# Shaping a nanobody against a DUF7683 domain-containing protein

Target, a DUF7683 domain-containing protein from Mycobacteriaceae: MWQLEGYNAKTEDLECEIPLPQLDSSGVRQILHIDDDQPIEPFLFEANDPATLNQLLSFSDESINVEPSLTYFLAFSSD

Starting nanobody: EVQLVESGGGVVQPGGSLRLSCVASRITKSAPYMAWYRQTPGNQRDWLATITYRGGKYYADSVKGRFTVSRDNAKNTVYLQMNSLRPEDTALYYCRDLRFGYWGQGTLVTVSS

Co-folded model of the target and the binder:
Amino acid sequence: MWQLEGYNAKTEDLECEIPLPQLDSSGVRQILHIDDDQPIEPFLFEANDPATLNQLLSFSDESINVEPSLTYFLAFSSD
Amino acid sequence: EVQLVESGGGVVQPGGSLRLSCVASRITKSAPYMAWYRQTPGNQRDWLATITYRGGKYYADSVKGRFTVSRDNAKNTVYLQMNSLRPEDTALYYCRDLRFGYWGQGTLVTVSS
């Protein structure tokens, strides 16, 4: 499952996780403009552009307020 | 800022094994997303393996089944176990923090008879 991860910019500690249960890997490739032949699940993608971040948040089940002090990454959680 | 130091490289015969280590200078509250890369002269660094903060493991096709990535969070260390080594595995091996892009200095692996 894909999720957004918010990190403290000073300490680099993980401070929040936002599950994106409605987002699949095809959607990630479309939003981030990633070709089909590149693996995406092993990597993290910066998601700090406000338009990109708002688009990703539309795949959350909950209404989430973005914390502007955090650095956000899109990551695949493989529980 | 995190400083990464790789070790464990050396000379080994084909079919042999080596275990690489990558030590991070700072413990975070979450395990980092760590990856191993390798580089031969004149080429870009090639991705080999990733271990995610929740322990997911991913491998490039060229090393799948021969290499195993693992982590000891108490030691701030990520490992790459390399088995069934071939001359084509000769390279500089790097670890990388995928969140913030830190690289180590590299450790040399030479597979040769």
């Amino acid at each position: 499952m894909w999720q957004l991860e918010g990190y403290n910019a000073k300490t680099e500690d993980l401070e929040c996780e936002i599950p994106l249960p409605q987002l699949d890997s095809s959607g990630v490739r479309q939003i981030l403009h990633i070709d089909d032949d590149q693996p995406i699940e092993p990597f993290l993608f910066e998601a700090n552009d406000p338009a990109t971040l708002n688009q990703l948040l539309s795949f959350s089940d909950e209404s989430i307020n973005v914390e502007p002090s955090l650095t956000y990454f899109l990551a695949f959680s493989s529980d | 800022e995190v400083q990464l130091v790789e070790s464990g490289g050396g000379v080994v015969q084909p079919g042999g094994s080596l275990r690489l280590s990558c030590v991070a200078s700072r413990i975070t509250k979450s395990a980092p997303y760590m990856a191993w890369y390798r580089q031969t002269p004149g080429n870009q660094r090639d991705w080999l393996a990733t271990i995610t903060y929740r322990g997911g493991k991913y491998y490039a096709d060229s090393v799948k089944g021969r290499f195993t990535v693992s982590r000891d969070n108490a030691k701030n260390t990520v490992y790459l176990q390399m088995n069934s080594l071939r001359p084509e595995d000769t390279a500089l091996y790097y670890c990388r923090d995928l969140r913030f892009g830190y690289w180590g200095q590299g450790t040399l692996v030479t597979v040769s008879s």

The site spans strands and loops of the target and mixes acidic residues (E5, E12, E17) with nonpolar and aromatic ones (Y7, L14, P42, F43, L44, F73). The binder's CDR1 lies along target residues T11 to L14 and also reaches E5. CDR2 meets target E17 and P42, CDR3 covers target Y7, E12, F43, L44 and F73, and framework W47 rests on target P42 and F43.

Residues are numbered sequentially along each chain, without an antibody numbering scheme. Each step mutates the current lead, the best binder so far. Every structure, and every gain, loss or tie, is a computational estimate rather than a measurement.

## Step 1. Y33N + R99K

Y33N in CDR1 with R99K in CDR3 is predicted to destabilize the complex severely, so the starting design stays. Binder Y33 hydrogen-bonds to target E5 and packs against target E5, L44 and A75, while binder R99 lies on target Y7 and L44. The mutant cannot be placed reliably. Asparagine is probably too short to replace tyrosine, although lysine may share the blame.

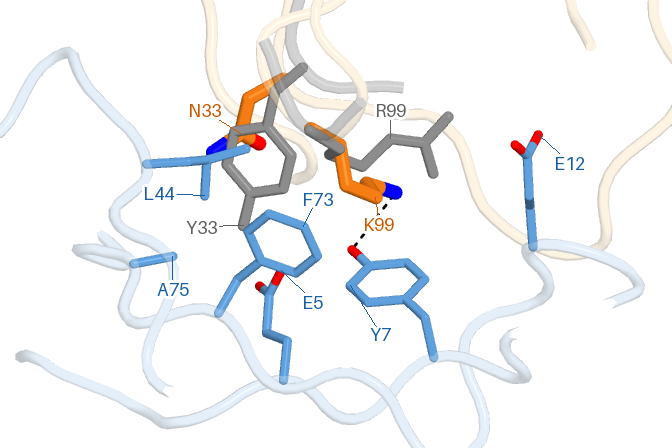
Binder mutations Y33N + R99K, with old side chains in gray, new ones in orange, and target residues including E5, Y7 and L44 in blue. These views use one predicted model apiece and draw its polar contacts as dashes; the text counts only contacts that most of the models share.

## Step 2. K29S + P32Y + Y58F

K29S + P32Y in CDR1, with Y58F in CDR2, comes out ahead in the prediction and becomes the current lead. Where proline has no stable contact, binder Y32 packs against target Y7 and L14 and hydrogen-bonds to the L14 backbone. Binder F58 keeps target E41 and P42 and adds F76. Binder S29 loses the backbone hydrogen bond to target D13, and binder R26 and S30 lose contacts with target T11 and L14, respectively. The new aromatic packing plausibly outweighs these losses, but no mutation is tested alone.

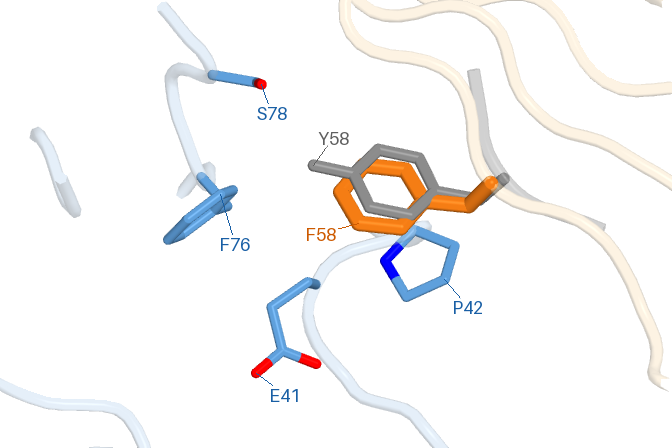
Binder mutation Y58F beside target E41, P42, F76 and S78.

## Step 3. Y33F + L98V + F100W

Combining Y33F in CDR1 with L98V + F100W in CDR3 gives a large predicted loss and is discarded. No dependable binding mode emerges. Phenylalanine lacks the hydroxyl that binder Y33 offers target E5, valine shortens the side chain facing target F43, and tryptophan adds bulk beside target E12 and F73. Any of these could contribute.

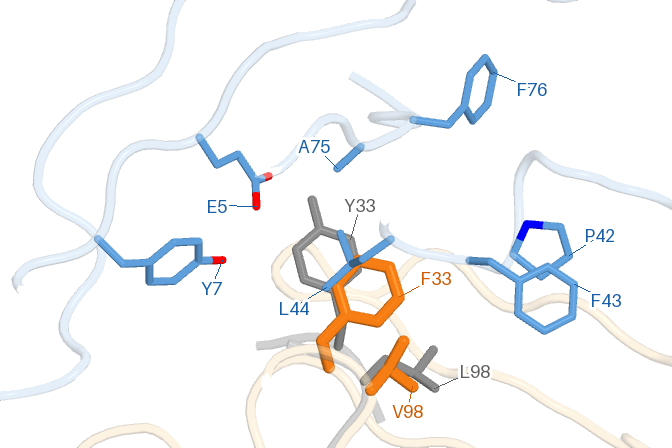
Binder mutations Y33F + L98V with target residues including E5, F43, L44 and A75.

## Step 4. F58V

With F58V alone, computed binding goes down sharply, and the current lead keeps phenylalanine. The CDR2 ring spans target E41, P42 and F76, whereas valine reaches only P42. Hydrophobic character is apparently insufficient here without the reach and broad face of a ring.

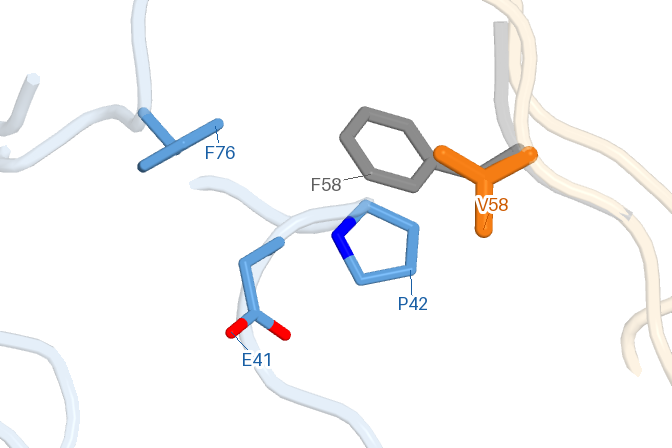
Binder mutation F58V beside target E41, P42 and F76.

## Step 5. Y53W

The CDR2 mutation Y53W comes out behind in the prediction and is dropped. Tryptophan retains tyrosine's packing on target L14 and extends to target E17, and binder A31 also meets target L14. However, binder R99 loses its hydrogen bond to the target E12 backbone. The larger ring may shift the binder enough to disturb another loop, so added local contact need not help.

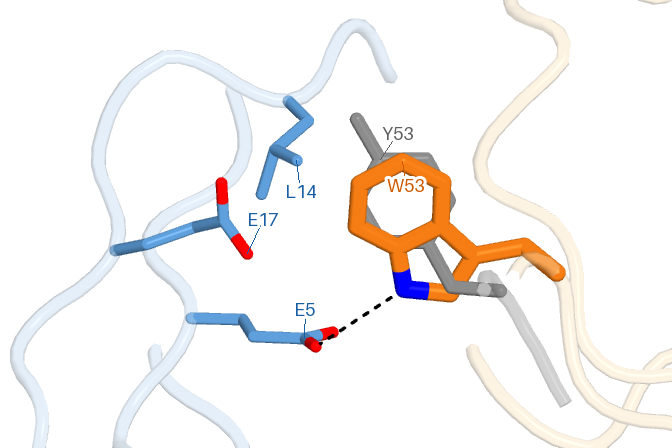
Binder mutation Y53W near target E5, L14 and E17.

## Step 6. T50I + R54Q + L98F

T50I + R54Q in CDR2, with L98F in CDR3, is predicted to destabilize the complex strongly and is not kept. The mutant has no trustworthy pose, leaving only the old contacts as a guide. Isoleucine lacks the hydroxyl of binder T50, which hydrogen-bonds to the target P42 backbone. Glutamine cannot preserve the salt bridge to target E17, and phenylalanine changes the shape facing target F43. Their separate costs are unresolved.

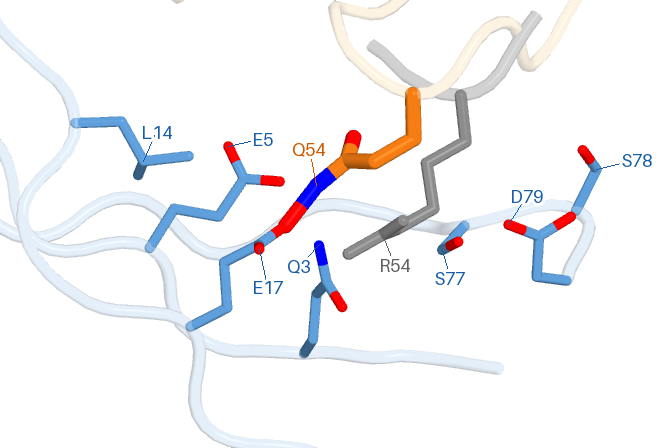
Binder mutation R54Q with target residues including E17, S77 and D79.

## Step 7. Y32A + R54K + R99L

Y32A + R54K + R99L, one mutation in each CDR, produces a predicted loss, and the current lead stands. Alanine gives up target Y7 and L14, while lysine preserves the salt bridge to target E17. Leucine holds target Y7 and F73 but loses L44 and the E12 backbone hydrogen bond. Binder F100 also leaves target F73. The contacts point toward binder positions 32 and 99 without isolating either.

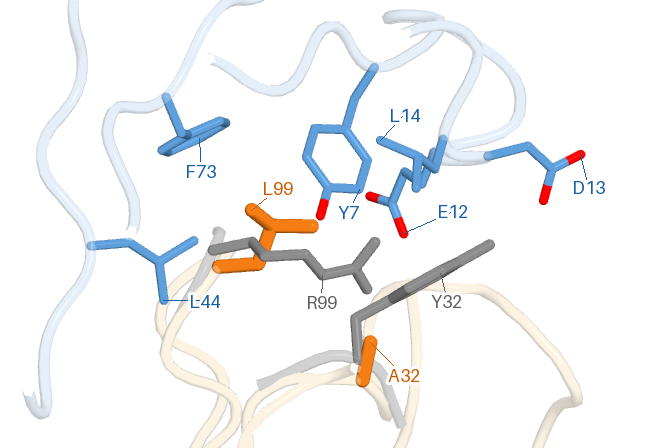
Binder mutations Y32A + R99L with target residues including Y7, E12, L14 and L44.

## Step 8. G56L + F100L

Computed binding goes up with G56L in CDR2 and F100L in CDR3, and both enter the current lead. Glycine only grazes target S78, whereas leucine packs against target F76, S77 and S78. Binder L100 largely withdraws from the target, and binder Y102 loses target E12, but binder R99 gains a salt bridge to that glutamate. Binder Y53 also gains a hydrogen bond to target Q3. The benefit could come from the added packing, the rearranged polar contacts or both.

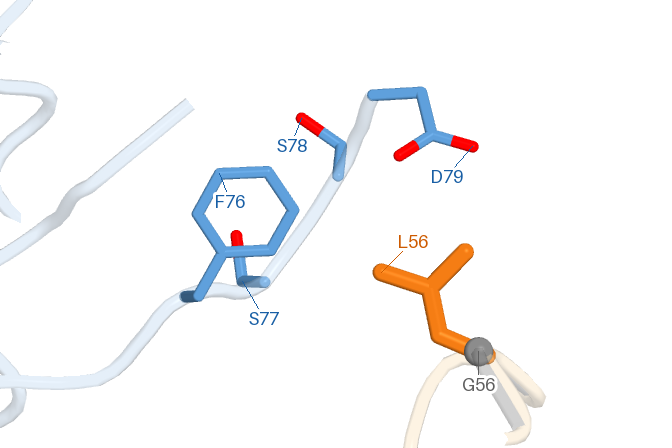
Binder mutation G56L beside target F76, S77, S78 and D79.

## Step 9. Y32V + L56I

Y32V + L56I leaves computed binding about level, so the current lead is unchanged. Valine loses the tyrosine's contacts, isoleucine keeps target S77 and S78 without F76, and binder Y53 loses its bond to target Q3. CDR1 seems to compensate: binder A31 takes over target Y7 and L14, and binder S29 hydrogen-bonds to the target E12 backbone.

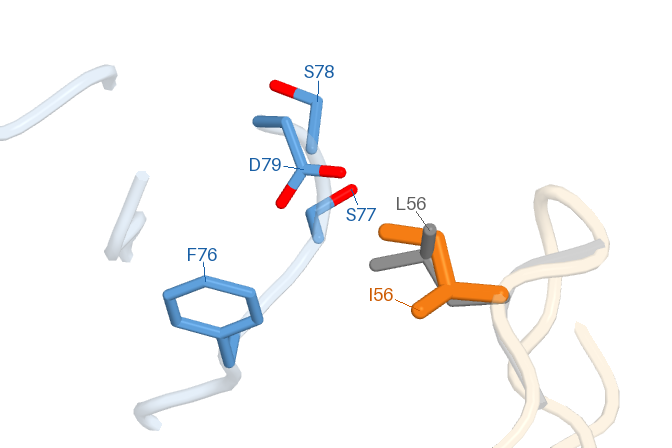
Binder mutation L56I beside target F76, S77, S78 and D79.

## Step 10. Y53S + F58V + R99Y

Y53S + F58V in CDR2, with R99Y in CDR3, falls far behind in the prediction and is set aside. No reliable complex is found. Serine removes the ring that reaches target Q3, L14 and E17, and tyrosine removes the charge paired with target E12. F58V is already very costly in step 4, so this result says little about its companions.

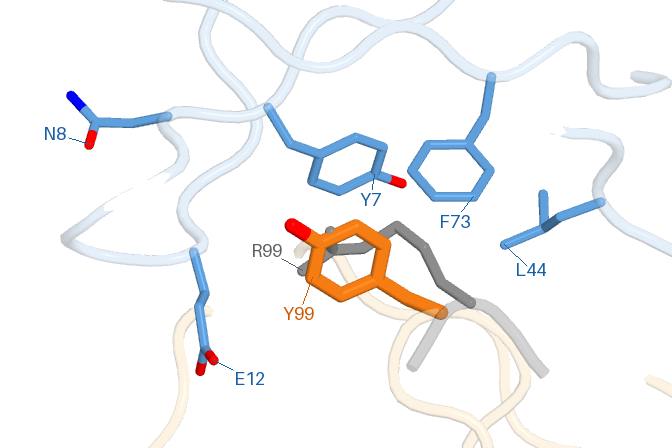
Binder mutation R99Y with target residues including Y7, E12, L44 and F73.

## Step 11. R26S + L56F

R26S in CDR1 with L56F in CDR2 is roughly neutral in the prediction and is not adopted. By now binder R26 only brushes target T11 and E12, so serine has little to lose. Binder F56 gives up leucine's packing and just skims target S78. The contacts do not explain why this costs so little, which cautions against crediting step 8 to G56L alone.

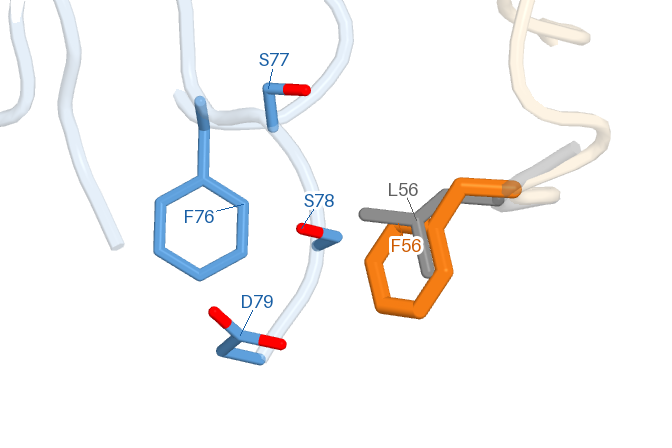
Binder mutation L56F beside target F76, S77, S78 and D79.

## Step 12. T50Y

T50Y in CDR2 brings a large predicted loss, so threonine stays. Tyrosine still touches target P42 but loses the hydrogen bond to its backbone, and binder W47 and L98 both leave target F43. New contacts from binder Y33 and T52 to target S77 do not compensate. The bulky ring probably pushes the binder away from this target loop.

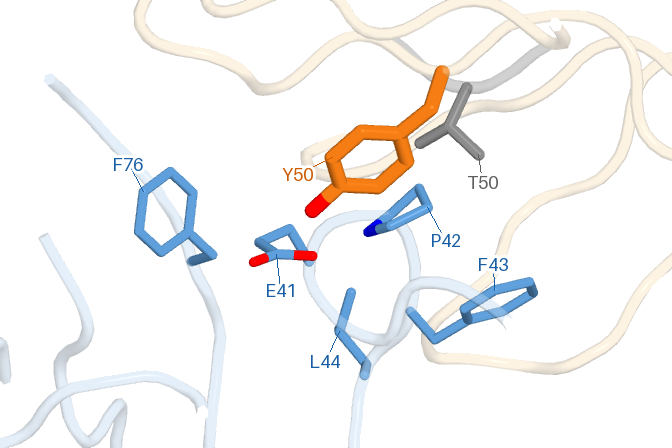
Binder mutation T50Y with target residues including P42, F43 and L44.

## Step 13. R54K

R54K on its own is predicted to stabilize the complex and joins the current lead. Both side chains form a salt bridge from CDR2 to target E17, but lysine hydrogen-bonds to target S77, against which arginine at this stage only packs. The compact amino group may fit better between these partners. This suggests that the loss in step 7 comes from the other mutations, although the background has since changed.

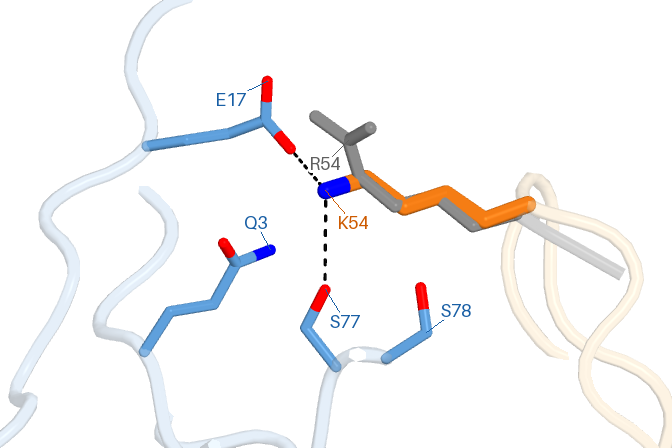
Binder mutation R54K near target Q3, E17, S77 and S78.

## Step 14. Y32L

Y32L in CDR1 roughly ties with the current lead in the prediction, and tyrosine is retained. Leucine packs against the same target residues, Y7 and L14, without the hydrogen bond to the L14 backbone. That bond appears dispensable, and step 9 suggests that even the packing can come from a neighbor.

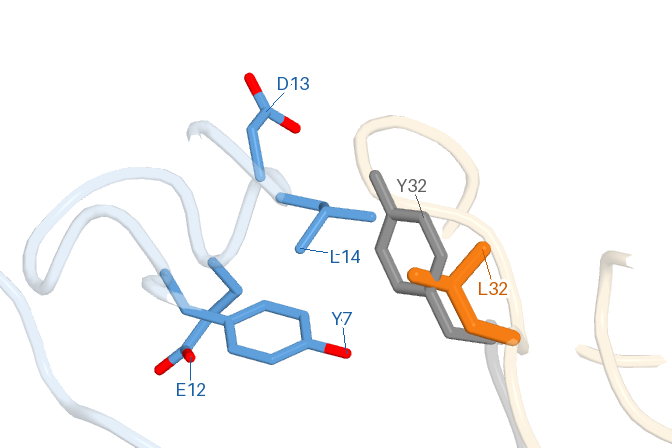
Binder mutation Y32L near target Y7, E12, D13 and L14.

## Step 15. L98F

Computed binding goes down with L98F in CDR3, so leucine remains. Either residue contacts target F43 and L44, but in the mutant binder R99 trades its salt bridge to target E12 for simple packing. Binder Y53 and L100 gain packing on target E5 and E12, respectively. The larger ring may nudge CDR3 out of its preferred charge pairing.

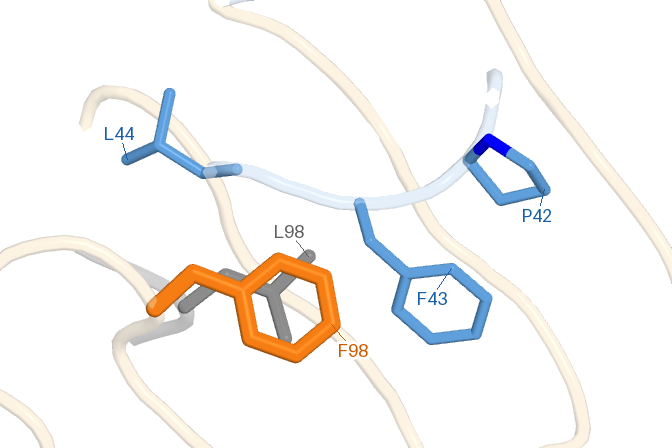
Binder mutation L98F beside target P42, F43 and L44.

## Step 16. Y32Q + Y33F + F58S

Y32Q + Y33F in CDR1, with F58S in CDR2, is predicted to destabilize the complex greatly and is discarded. The mutant's placement is uncertain. It lacks the ring on target Y7 and L14, the hydroxyl directed at target E5, and the ring on target E41, P42 and F76. Step 4 makes F58S a likely contributor, while Y33F remains an unproven suspect.

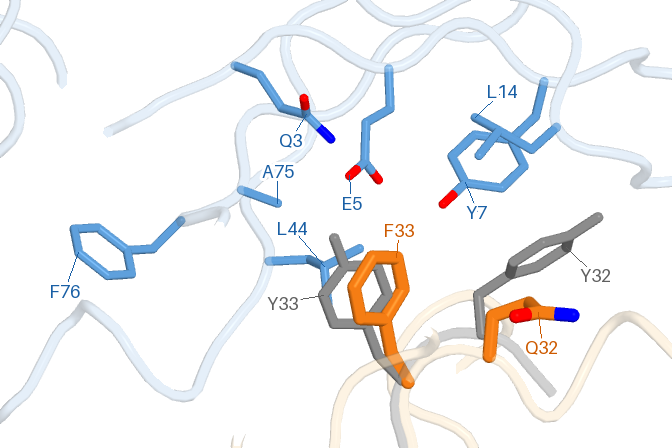
Binder mutations Y32Q + Y33F laid onto the earlier design's pose, with target residues including E5, Y7, L14 and L44.

## Step 17. T50M + R99Y

T50M in CDR2 with R99Y in CDR3 comes out far behind in the prediction and is not carried forward. There is no credible pose to inspect. Methionine adds length and removes the hydroxyl at target P42. Tyrosine might imitate arginine's packing on target Y7, L44 and F73, but cannot form its salt bridge to target E12. Either change could be responsible.

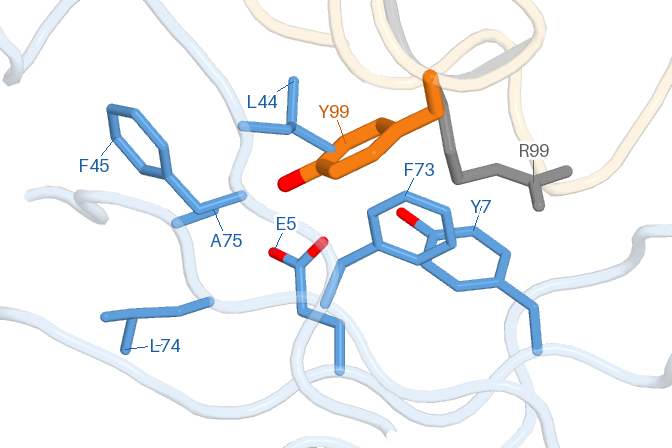
Binder mutation R99Y laid onto the earlier design's pose, with target residues including Y7, L44 and F73.

## Step 18. S30G

S30G in CDR1 makes essentially no difference to computed binding, and the current lead stands. Neither serine nor glycine keeps a lasting contact with the target, consistent with a position that now lies outside the interface.

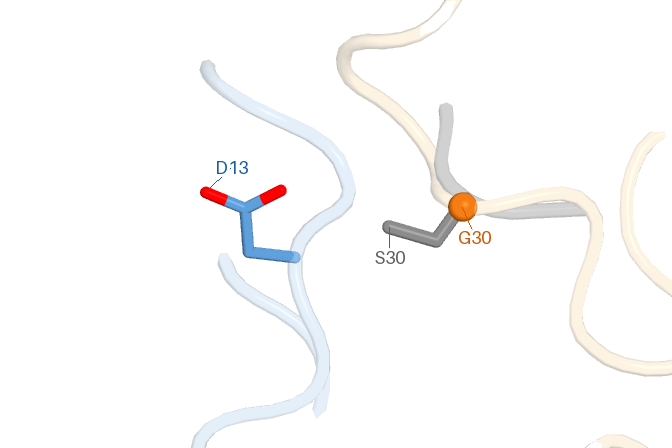
Binder mutation S30G with target D13.

## What the target wants from a binder

The best design comes from step 13 and carries K29S + P32Y + R54K + G56L + Y58F + F100L. It is far ahead of the start in the prediction, with a confidently modelled interface.

Final sequence: EVQLVESGGGVVQPGGSLRLSCVASRITSSAYYMAWYRQTPGNQRDWLATITYKGLKFYADSVKGRFTVSRDNAKNTVYLQMNSLRPEDTALYYCRDLRLGYWGQGTLVTVSS

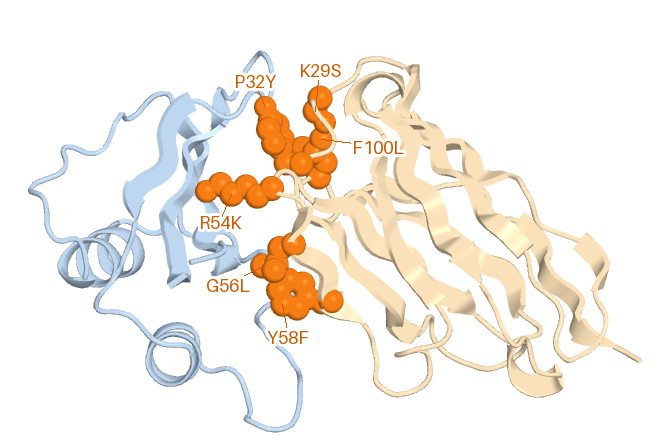
The whole final complex, with the target in pale blue, the binder in pale orange and side chains that differ from the start as orange spheres.

The predictions favor a close fit around the target loop from E41 to L44, and single mutations give the clearest evidence there. Binder position 58 does best with an aromatic ring spanning target E41, P42 and F76. Position 50 favors the small threonine that bonds to the target P42 backbone, and position 98 favors leucine, which joins binder W47 on target F43.

The target's acidic residues appear to want matched partners: binder K54 and Y53 for target E17, binder Y33 for target E5, and binder R99 for target E12. The case for binder Y33 and R99 rests on their contacts and on combined mutations, so it is less certain. Binder positions 26, 30, 32 and 56 allow more freedom, although position 32 seems safest when CDR1 still covers target Y7 and L14.

The predictions argue against shrinking binder position 58, placing larger rings at 50, 53 or 98, and stripping polar groups from the partners of the target's glutamates. Extra packing appears to be a poor trade when it costs binder R99 its bonds to target E12.